Side-chain changes in a minibinder against a Pseudomonas DUF3224 protein

The site on this Pseudomonas DUF3224 domain-containing protein posed a mixed chemical problem. Its strands and loops presented small hydroxyl groups, exposed aromatic and aliphatic side chains, and charges of both signs, so a binder had to cover greasy patches without stranding the polar groups between them. The starting design, an 86-residue minibinder, laid its first helix across this surface.

Target sequence: MSKHSILIPKPGAILKQSNVFTWQFGTNPETTATIISFELRHFIPTGEKSWSISGSTGTLEEKNIFLYSFSIPYTSDAPFHKTYTLEDGLTFQHGHSSPGPSGFYGFTYVDADEATVTIDIHPSKGIAKGTLEAKFKSHGYRTQPTGTFNLLRDDL

Starting binder: QKKFFLFFFVFFKPPSRVSREIIFIILKILINELKEAVKNGEFERAEELKKDLIEILEEMEEIYKDDPEISKEVRKLLKEVLEIKI

In silico complex, binder last:
Amino acid sequence: MSKHSILIPKPGAILKQSNVFTWQFGTNPETTATIISFELRHFIPTGEKSWSISGSTGTLEEKNIFLYSFSIPYTSDAPFHKTYTLEDGLTFQHGHSSPGPSGFYGFTYVDADEATVTIDIHPSKGIAKGTLEAKFKSHGYRTQPTGTFNLLRDDL
Amino acid sequence: QKKFFLFFFVFFKPPSRVSREIIFIILKILINELKEAVKNGEFERAEELKKDLIEILEEMEEIYKDDPEISKEVRKLLKEVLEIKI
């Protein structure tokens, strides 16, 4: 018998919670994503499925996109709580707009050197809540975001 | 008069799982830009974004025509964009 996690909202919680994804650098003010994604993705070449979560600011038109994206393996529709690192199947990326040649928008992404995501997920209710932290120290990056998310699944 | 849309990735390789996820995130950002324009009553901007997004998706369909996962998702998104009423 599978162990399940159930989230019971406190009175008024629905009015306070929906689709928030934030990050910050040290004690600097938090950045709140303006566009959020929480979906089950299928990678057709291998049949692999994963939960894909992201938060971004900016727009392609303004050439100022700044995002974090991570994924964890899909196992079942049972609710669960778990902490993932890069050794546990977690992928974690930073992405941002970058210069492109004439007629193109450019975009660059890099993998985290270290990352940890702690997540409570309820697939059928479409809810994911947790924390993230990562370290980017390769390819000229020198950042260590921490963040939180409380998300509604957008592929139902 | 046409915007051509190309994502530059750190590597020019057949799309990996991560690259595909990033591509889909960018497409979602673009579609949301259109939806927000409609919601905010910016109808001239919305018509321009819809036109541009259709051109981008059609170009991506050609670029990735031999990749069935990307092609399928691009066609699905193109249908979604065409159904957005301004």

All structures and binding changes here were predicted by computation, and none was observed in an experiment. Each step altered the parent sequence, meaning the best binder up to that point, and was compared with it.

Step 1. The change was Arg20→Glu, in the binder's first helix, where arginine had rested against target Phe43. The predicted hold on the target was tighter, and this became the parent sequence. Glutamate kept the Phe43 contact, while binder Arg17 gained contact with target Glu48 and a hydrogen bond to Thr91; binder Ser19 lost its bond to target Tyr109. Removing a positive charge near Arg17 and the target's Arg41 may have eased repulsion.

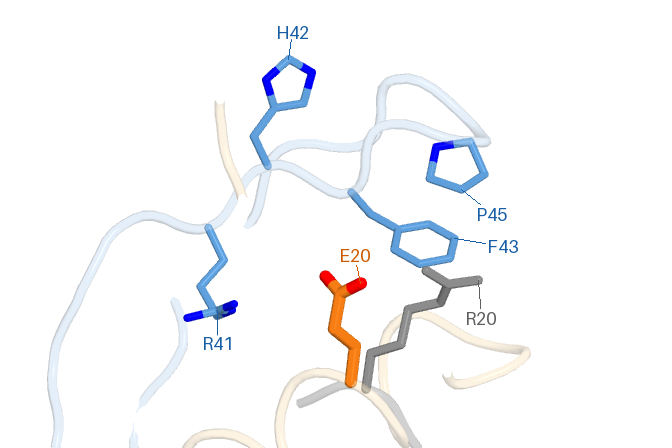
Arg20→Glu near target Arg41, His42 and Phe43, with the old side chain gray, the new one orange and target residues blue. In every panel, a dashed line is a polar contact in that particular model; only those that persist from model to model count as bonds in the text.

Step 2. Leu6→Phe + Phe43→Lys + Glu69→His altered the binder's first strand, second helix and third helix. Only Glu69 had made steady contacts, with target His42 and Ile44. In the model, these changes left binding about as it was, and the parent stayed. Phe6 reached target Phe104, Lys43 found no partner, and His69 touched the same residues as the glutamate. Any benefit from the new aromatic contact was apparently small or offset.

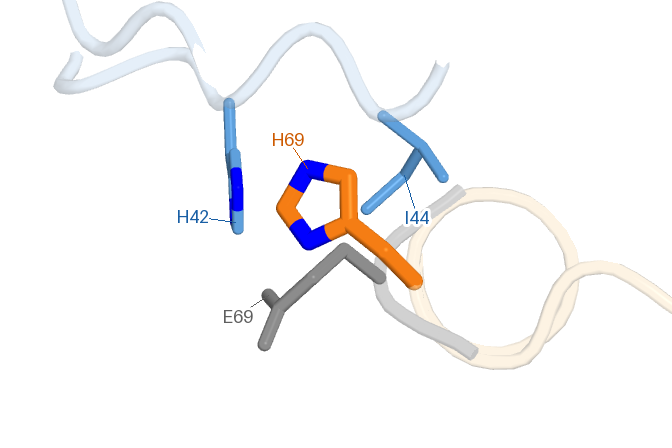
Glu69→His beside target His42 and Ile44.

Step 3. Phe5→Tyr + Ile22→Phe replaced a strand residue with no steady partner and a first-helix residue that lay on target Phe107 and Tyr109. Predicted binding moved downward, and the pair was dropped. Tyr5 met target Phe104, and Phe22 added target Leu67, Ser69 and Gln93, but binder Glu33 lost its hydrogen bond to the backbone of target Glu61. The larger ring may have displaced the helix, although neither change was tested alone.

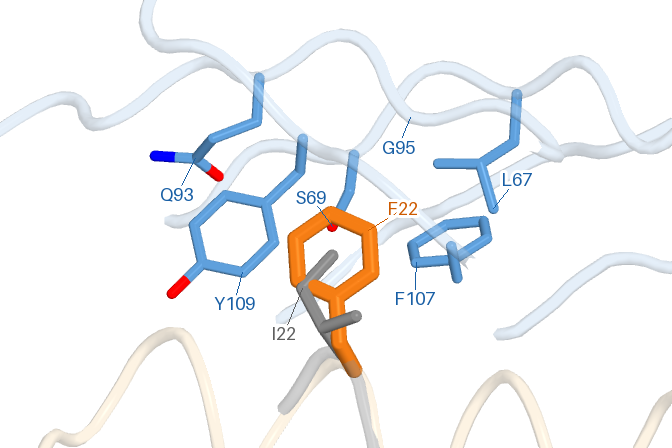
Ile22→Phe among target Leu67, Ser69, Gln93, Phe107 and Tyr109.

Step 4. Glu21→Leu replaced a first-helix carboxylate that lay against target Arg41 and hydrogen-bonded to Ser50. The modelled grip was looser, so Glu21 stayed. Leucine touched target Arg41 and Ser52 but could not bond to Ser50, and binder Arg17 lost its bond to target Thr91. A hydrocarbon probably suited this patch of serines and positive charge poorly.

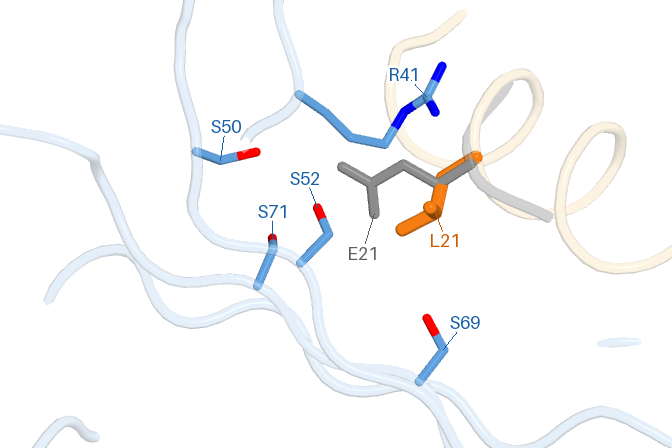
Glu21→Leu facing target Arg41, Ser50 and Ser52.

Step 5. In Phe7→Ser + Ile26→Phe, the old loop phenylalanine had grazed target Phe104, and the first-helix isoleucine had sat on Phe107. The pair was predicted to weaken binding and was discarded. Ser7 had no steady partner, and Phe26 reached nothing new. The hydrogen bonds from binder Arg17 to target Thr91 and from binder Glu33 to the target Glu61 backbone disappeared, while binder Glu42 came near the like-charged Glu61. Extra bulk under the helix was a plausible but unisolated cause.

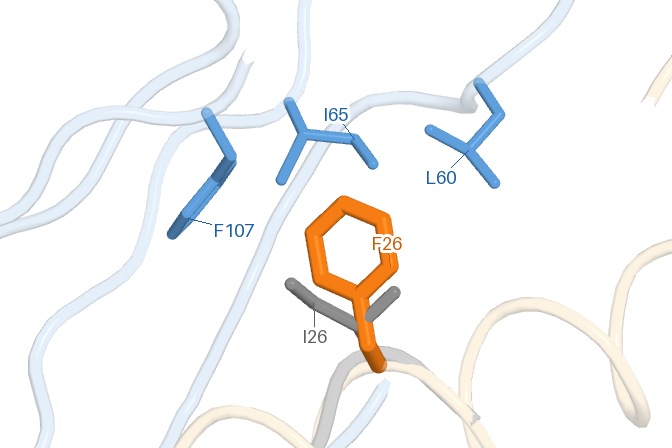
Ile26→Phe near target Leu60, Ile65 and Phe107.

Step 6. The changes were Leu6→Phe + Glu69→Tyr + Lys76→Arg. Leu6 had lacked a steady partner; on the third helix, Glu69 had touched target His42 and Ile44, and Lys76 had brushed Asp154 and Asp155. Computed binding rose, and all three entered the parent sequence. Phe6 skimmed target Phe104, Tyr69 lay against His42, and Arg76 made no lasting contact. Binder Ile26 also reached target Leu60. A ring against His42 could have helped, but the gain belonged to the set.

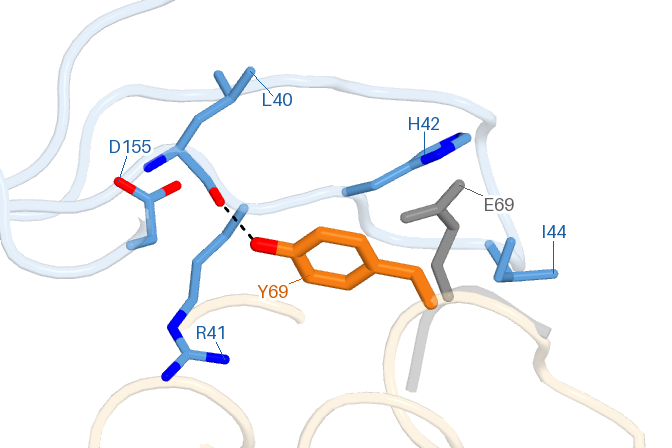
Glu69→Tyr near target Arg41, His42 and Ile44.

Step 7. Phe5→Leu + Arg17→Asn replaced a strand residue now resting on target Tyr105 and a first-helix arginine that touched target Phe43, formed a salt bridge with Glu48 and hydrogen-bonded to Ser71. The predicted hold was far looser, and the parent was retained. Leu5 shifted to target Leu60, while Asn17 kept only Phe43. Short, neutral asparagine could not reproduce the arginine's polar links, which likely explained much of the loss, though Leu5 may have contributed.

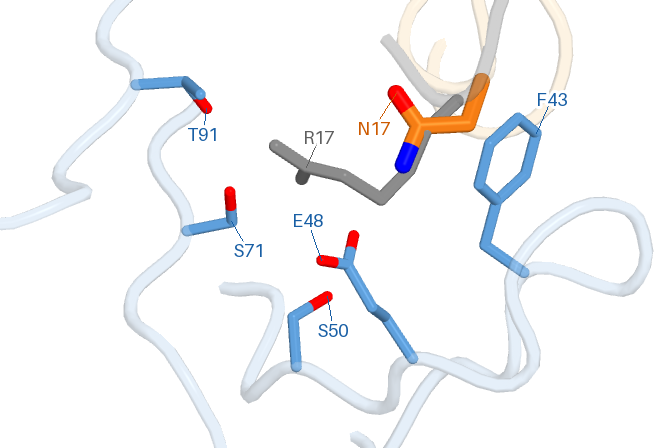
Arg17→Asn among target Phe43, Glu48, Ser71 and Thr91.

Step 8. Phe5→Tyr + Phe7→Ser changed the ring lying on target Tyr105 and the one lightly touching Phe104. The model had this strengthening binding, and both were carried forward. Tyr5 made light contact with target Phe104 and Tyr105, and Ser7 settled against Phe104. A smaller residue may have let the binder's loop approach more closely. Both changes had appeared in unsuccessful steps, which cast suspicion on their companions there, Phe22 and Phe26, although the parent had also changed since.

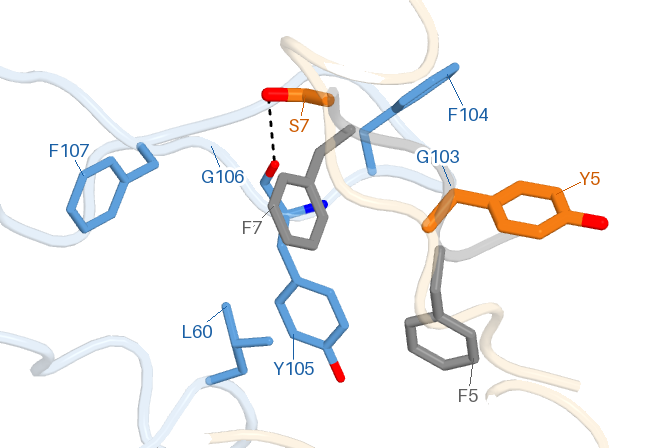
Phe5→Tyr + Phe7→Ser along target Gly103, Phe104 and Tyr105.

Step 9. Val18→Ala + Glu73→Asn trimmed a first-helix valine seated on target Gln93 and Tyr109, and neutralized a third-helix glutamate that paired with target Arg41 despite nearby Glu39. Predicted binding fell steeply, and neither was kept. Ala18 retained its partners with less surface, and Asn73 only grazed target Glu39, Leu40 and Asp155. Contacts shifted elsewhere, including a new salt bridge from binder Arg76 to target Glu39. That apparently could not offset thinner packing, the lost Arg41 pairing, or both.

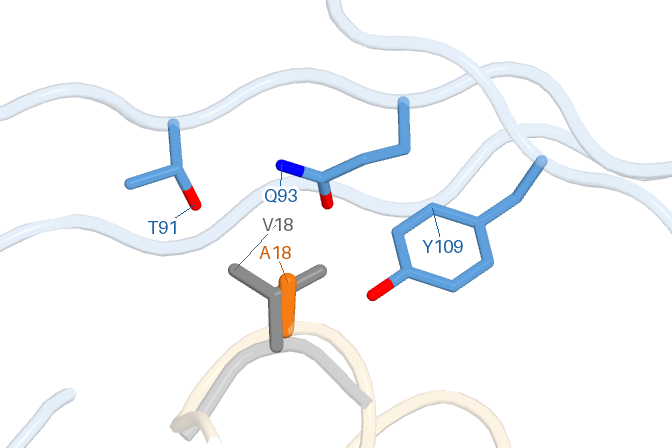
Val18→Ala beside target Thr91, Gln93 and Tyr109.

Step 10. Glu21→Asn returned to the glutamate lying against target Arg41. The computed grip loosened, leaving the parent in place. Asparagine hydrogen-bonded to Arg41, but binder Glu73 lost its salt bridge to that residue, and binder Ile26 left target Leu60. Since leucine had also fallen short, polarity alone seemed insufficient: the position probably needed glutamate's negative charge or its combination of reach and polarity.

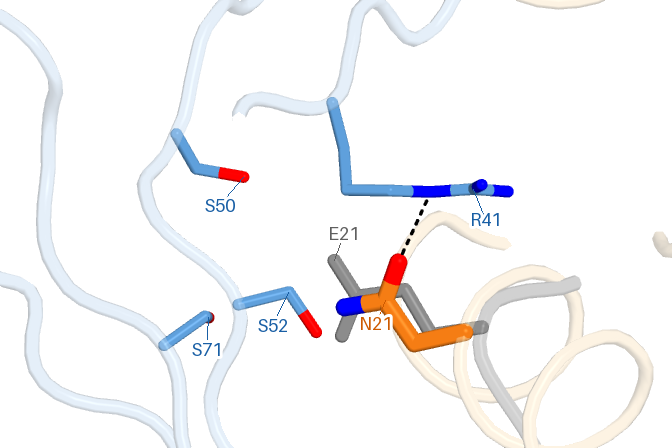
Glu21→Asn facing target Arg41, Ser50 and Ser52.

Step 11. Tyr5→Val + Phe24→Leu removed a strand ring that skimmed target Phe104 and Tyr105 and a first-helix ring that lay on Arg41. The expected effect was weaker binding, and the pair was set aside. Val5 brushed target Gly106, Phe107 and Thr108 instead, Leu24 scarcely reached Arg41, and binder Glu73 again lost its salt bridge. An aromatic face may have held the arginine in position, though the loss could also have come from position 5.

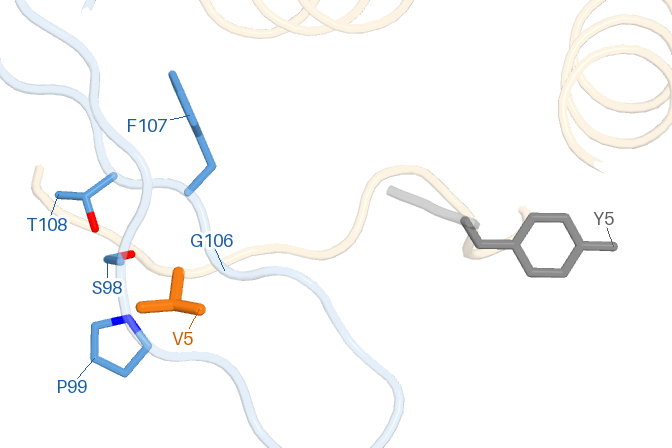
Tyr5→Val near target Gly106, Phe107 and Thr108, with the old binder laid onto the new pose.

Step 12. Lys3→Thr + Phe4→Met altered the binder's first strand, where lysine had no steady partner and phenylalanine just reached target Tyr105. Modelled binding moved upward, and this became the parent sequence. Thr3 hydrogen-bonded to target Thr108, while Met4 formed a backbone hydrogen bond with Phe107 and nestled against Phe107 and Tyr109. Binder Ile26 lost contact with target Leu60. Threonine's preference for strands and methionine's flexibility may together have helped the two chains pair edge to edge.

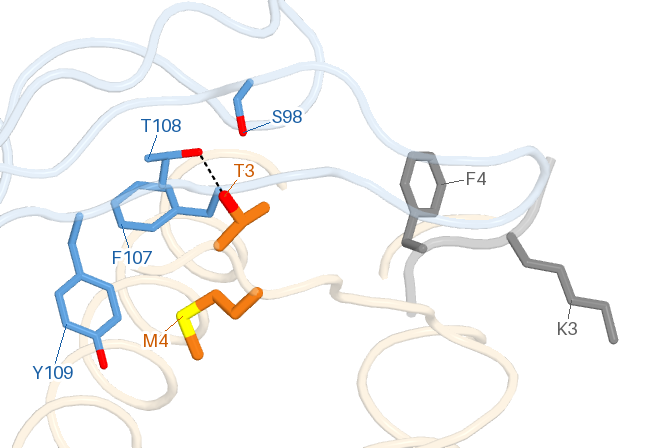
Lys3→Thr + Phe4→Met against target Phe107, Thr108 and Tyr109, with the old binder laid onto the new pose.

Step 13. Tyr69→Val replaced the third-helix ring that now covered target His42 and Ile44. The predicted hold slackened, so tyrosine stayed. Valine kept His42 but lost Ile44, presumably because it was too short to span both.

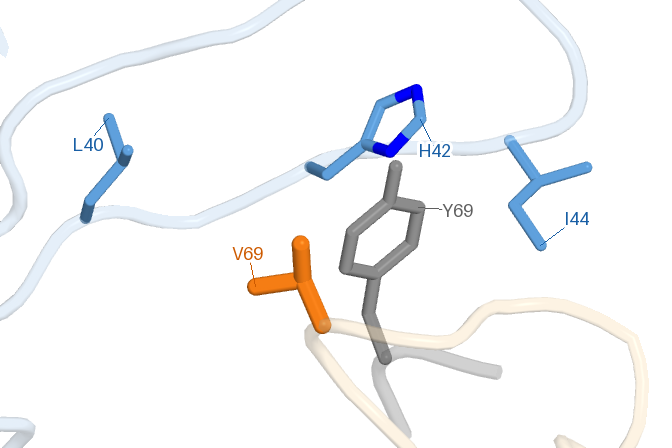
Tyr69→Val near target Leu40, His42 and Ile44.

Step 14. Tyr69→His put a different ring in place of the tyrosine on target His42 and Ile44. The model indicated weaker binding, and the parent stood. Histidine touched His42 and hydrogen-bonded to it, but also lost Ile44. With the valine result, this suggested that broad coverage mattered more here than an added polar bond.

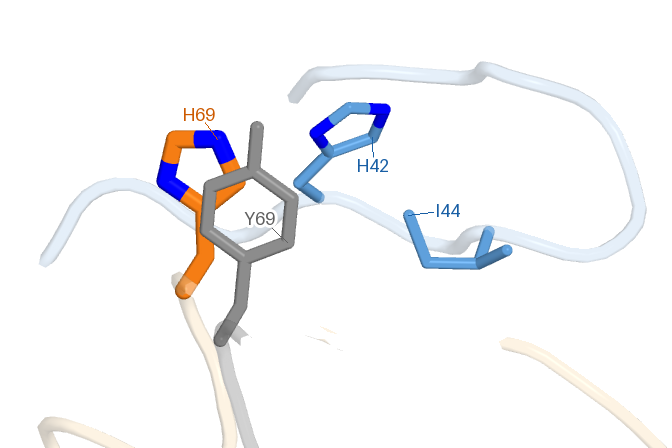
Tyr69→His beside target His42 and Ile44.

Step 15. The changes were Glu20→Asp + Ile22→Leu + Asp67→Leu. On the first helix, Glu20 had rested on target Phe43, and Ile22 on Phe107 and Tyr109; Asp67, in a loop, had grazed Ile44. Computed binding dropped sharply, and all were rejected. Asp20 left Phe43 for target Ile44, which binder Leu67 also met, and Leu22 added target Leu67. Binder Glu33 lost its contact with target Leu60 and its bond to the Glu61 backbone. The helix may have been reseated, but the blame could not be assigned to one change.

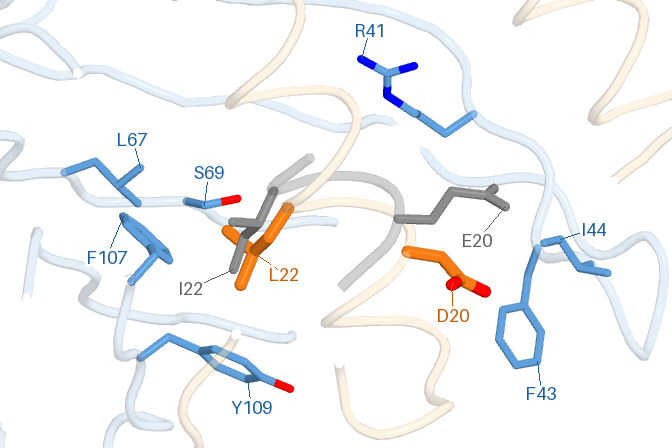
Glu20→Asp + Ile22→Leu near target Phe43, Ile44, Leu67, Phe107 and Tyr109.

The best design overall came from step 12 and carried Lys3→Thr + Phe4→Met + Phe5→Tyr + Leu6→Phe + Phe7→Ser + Arg20→Glu + Glu69→Tyr + Lys76→Arg. It was predicted to bind far better than the start, with a confidently modelled interface.

Final binder: QKTMYFSFFVFFKPPSRVSEEIIFIILKILINELKEAVKNGEFERAEELKKDLIEILEEMEEIYKDDPYISKEVRRLLKEVLEIKI

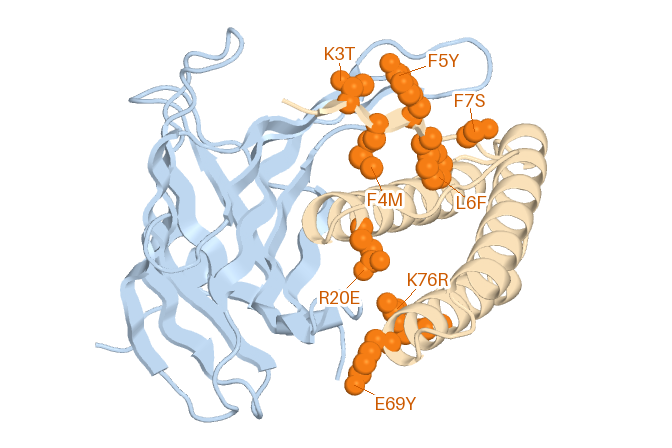
The final complex, with the target pale blue, the binder pale orange and side chains that differ from the start as orange spheres.

The predictions favored a binder with a strand and a helix sharing the target's aromatic patch. Binder Lys2, Met4 and Phe6 paired through their backbones with target Tyr109, Phe107 and Tyr105, supported by Thr3's hydroxyl, a ring at 5 and a small residue at 7. Branched hydrophobics at binder 18, 22 and 26 covered target Tyr109 and Phe107, while binder Glu33 bonded to the backbone of target Leu60 and Glu61. On the polar side, the model preferred a long cation at binder 17 for target Glu48, glutamate at 20, and Glu21, Phe24 and Glu73 around target Arg41. Position 69 was best served by a ring spanning target His42 and Ile44.

The clearest things to avoid, on these predictions, were neutral replacements for binder Glu21 and smaller residues for Tyr69. Phenylalanine at 22 or 26 and shorter side chains at 17, 18, 20, 24 or 73 also fared poorly, though only in combinations. Added contacts did not reliably improve predicted binding, particularly when established hydrogen bonds or salt bridges were lost.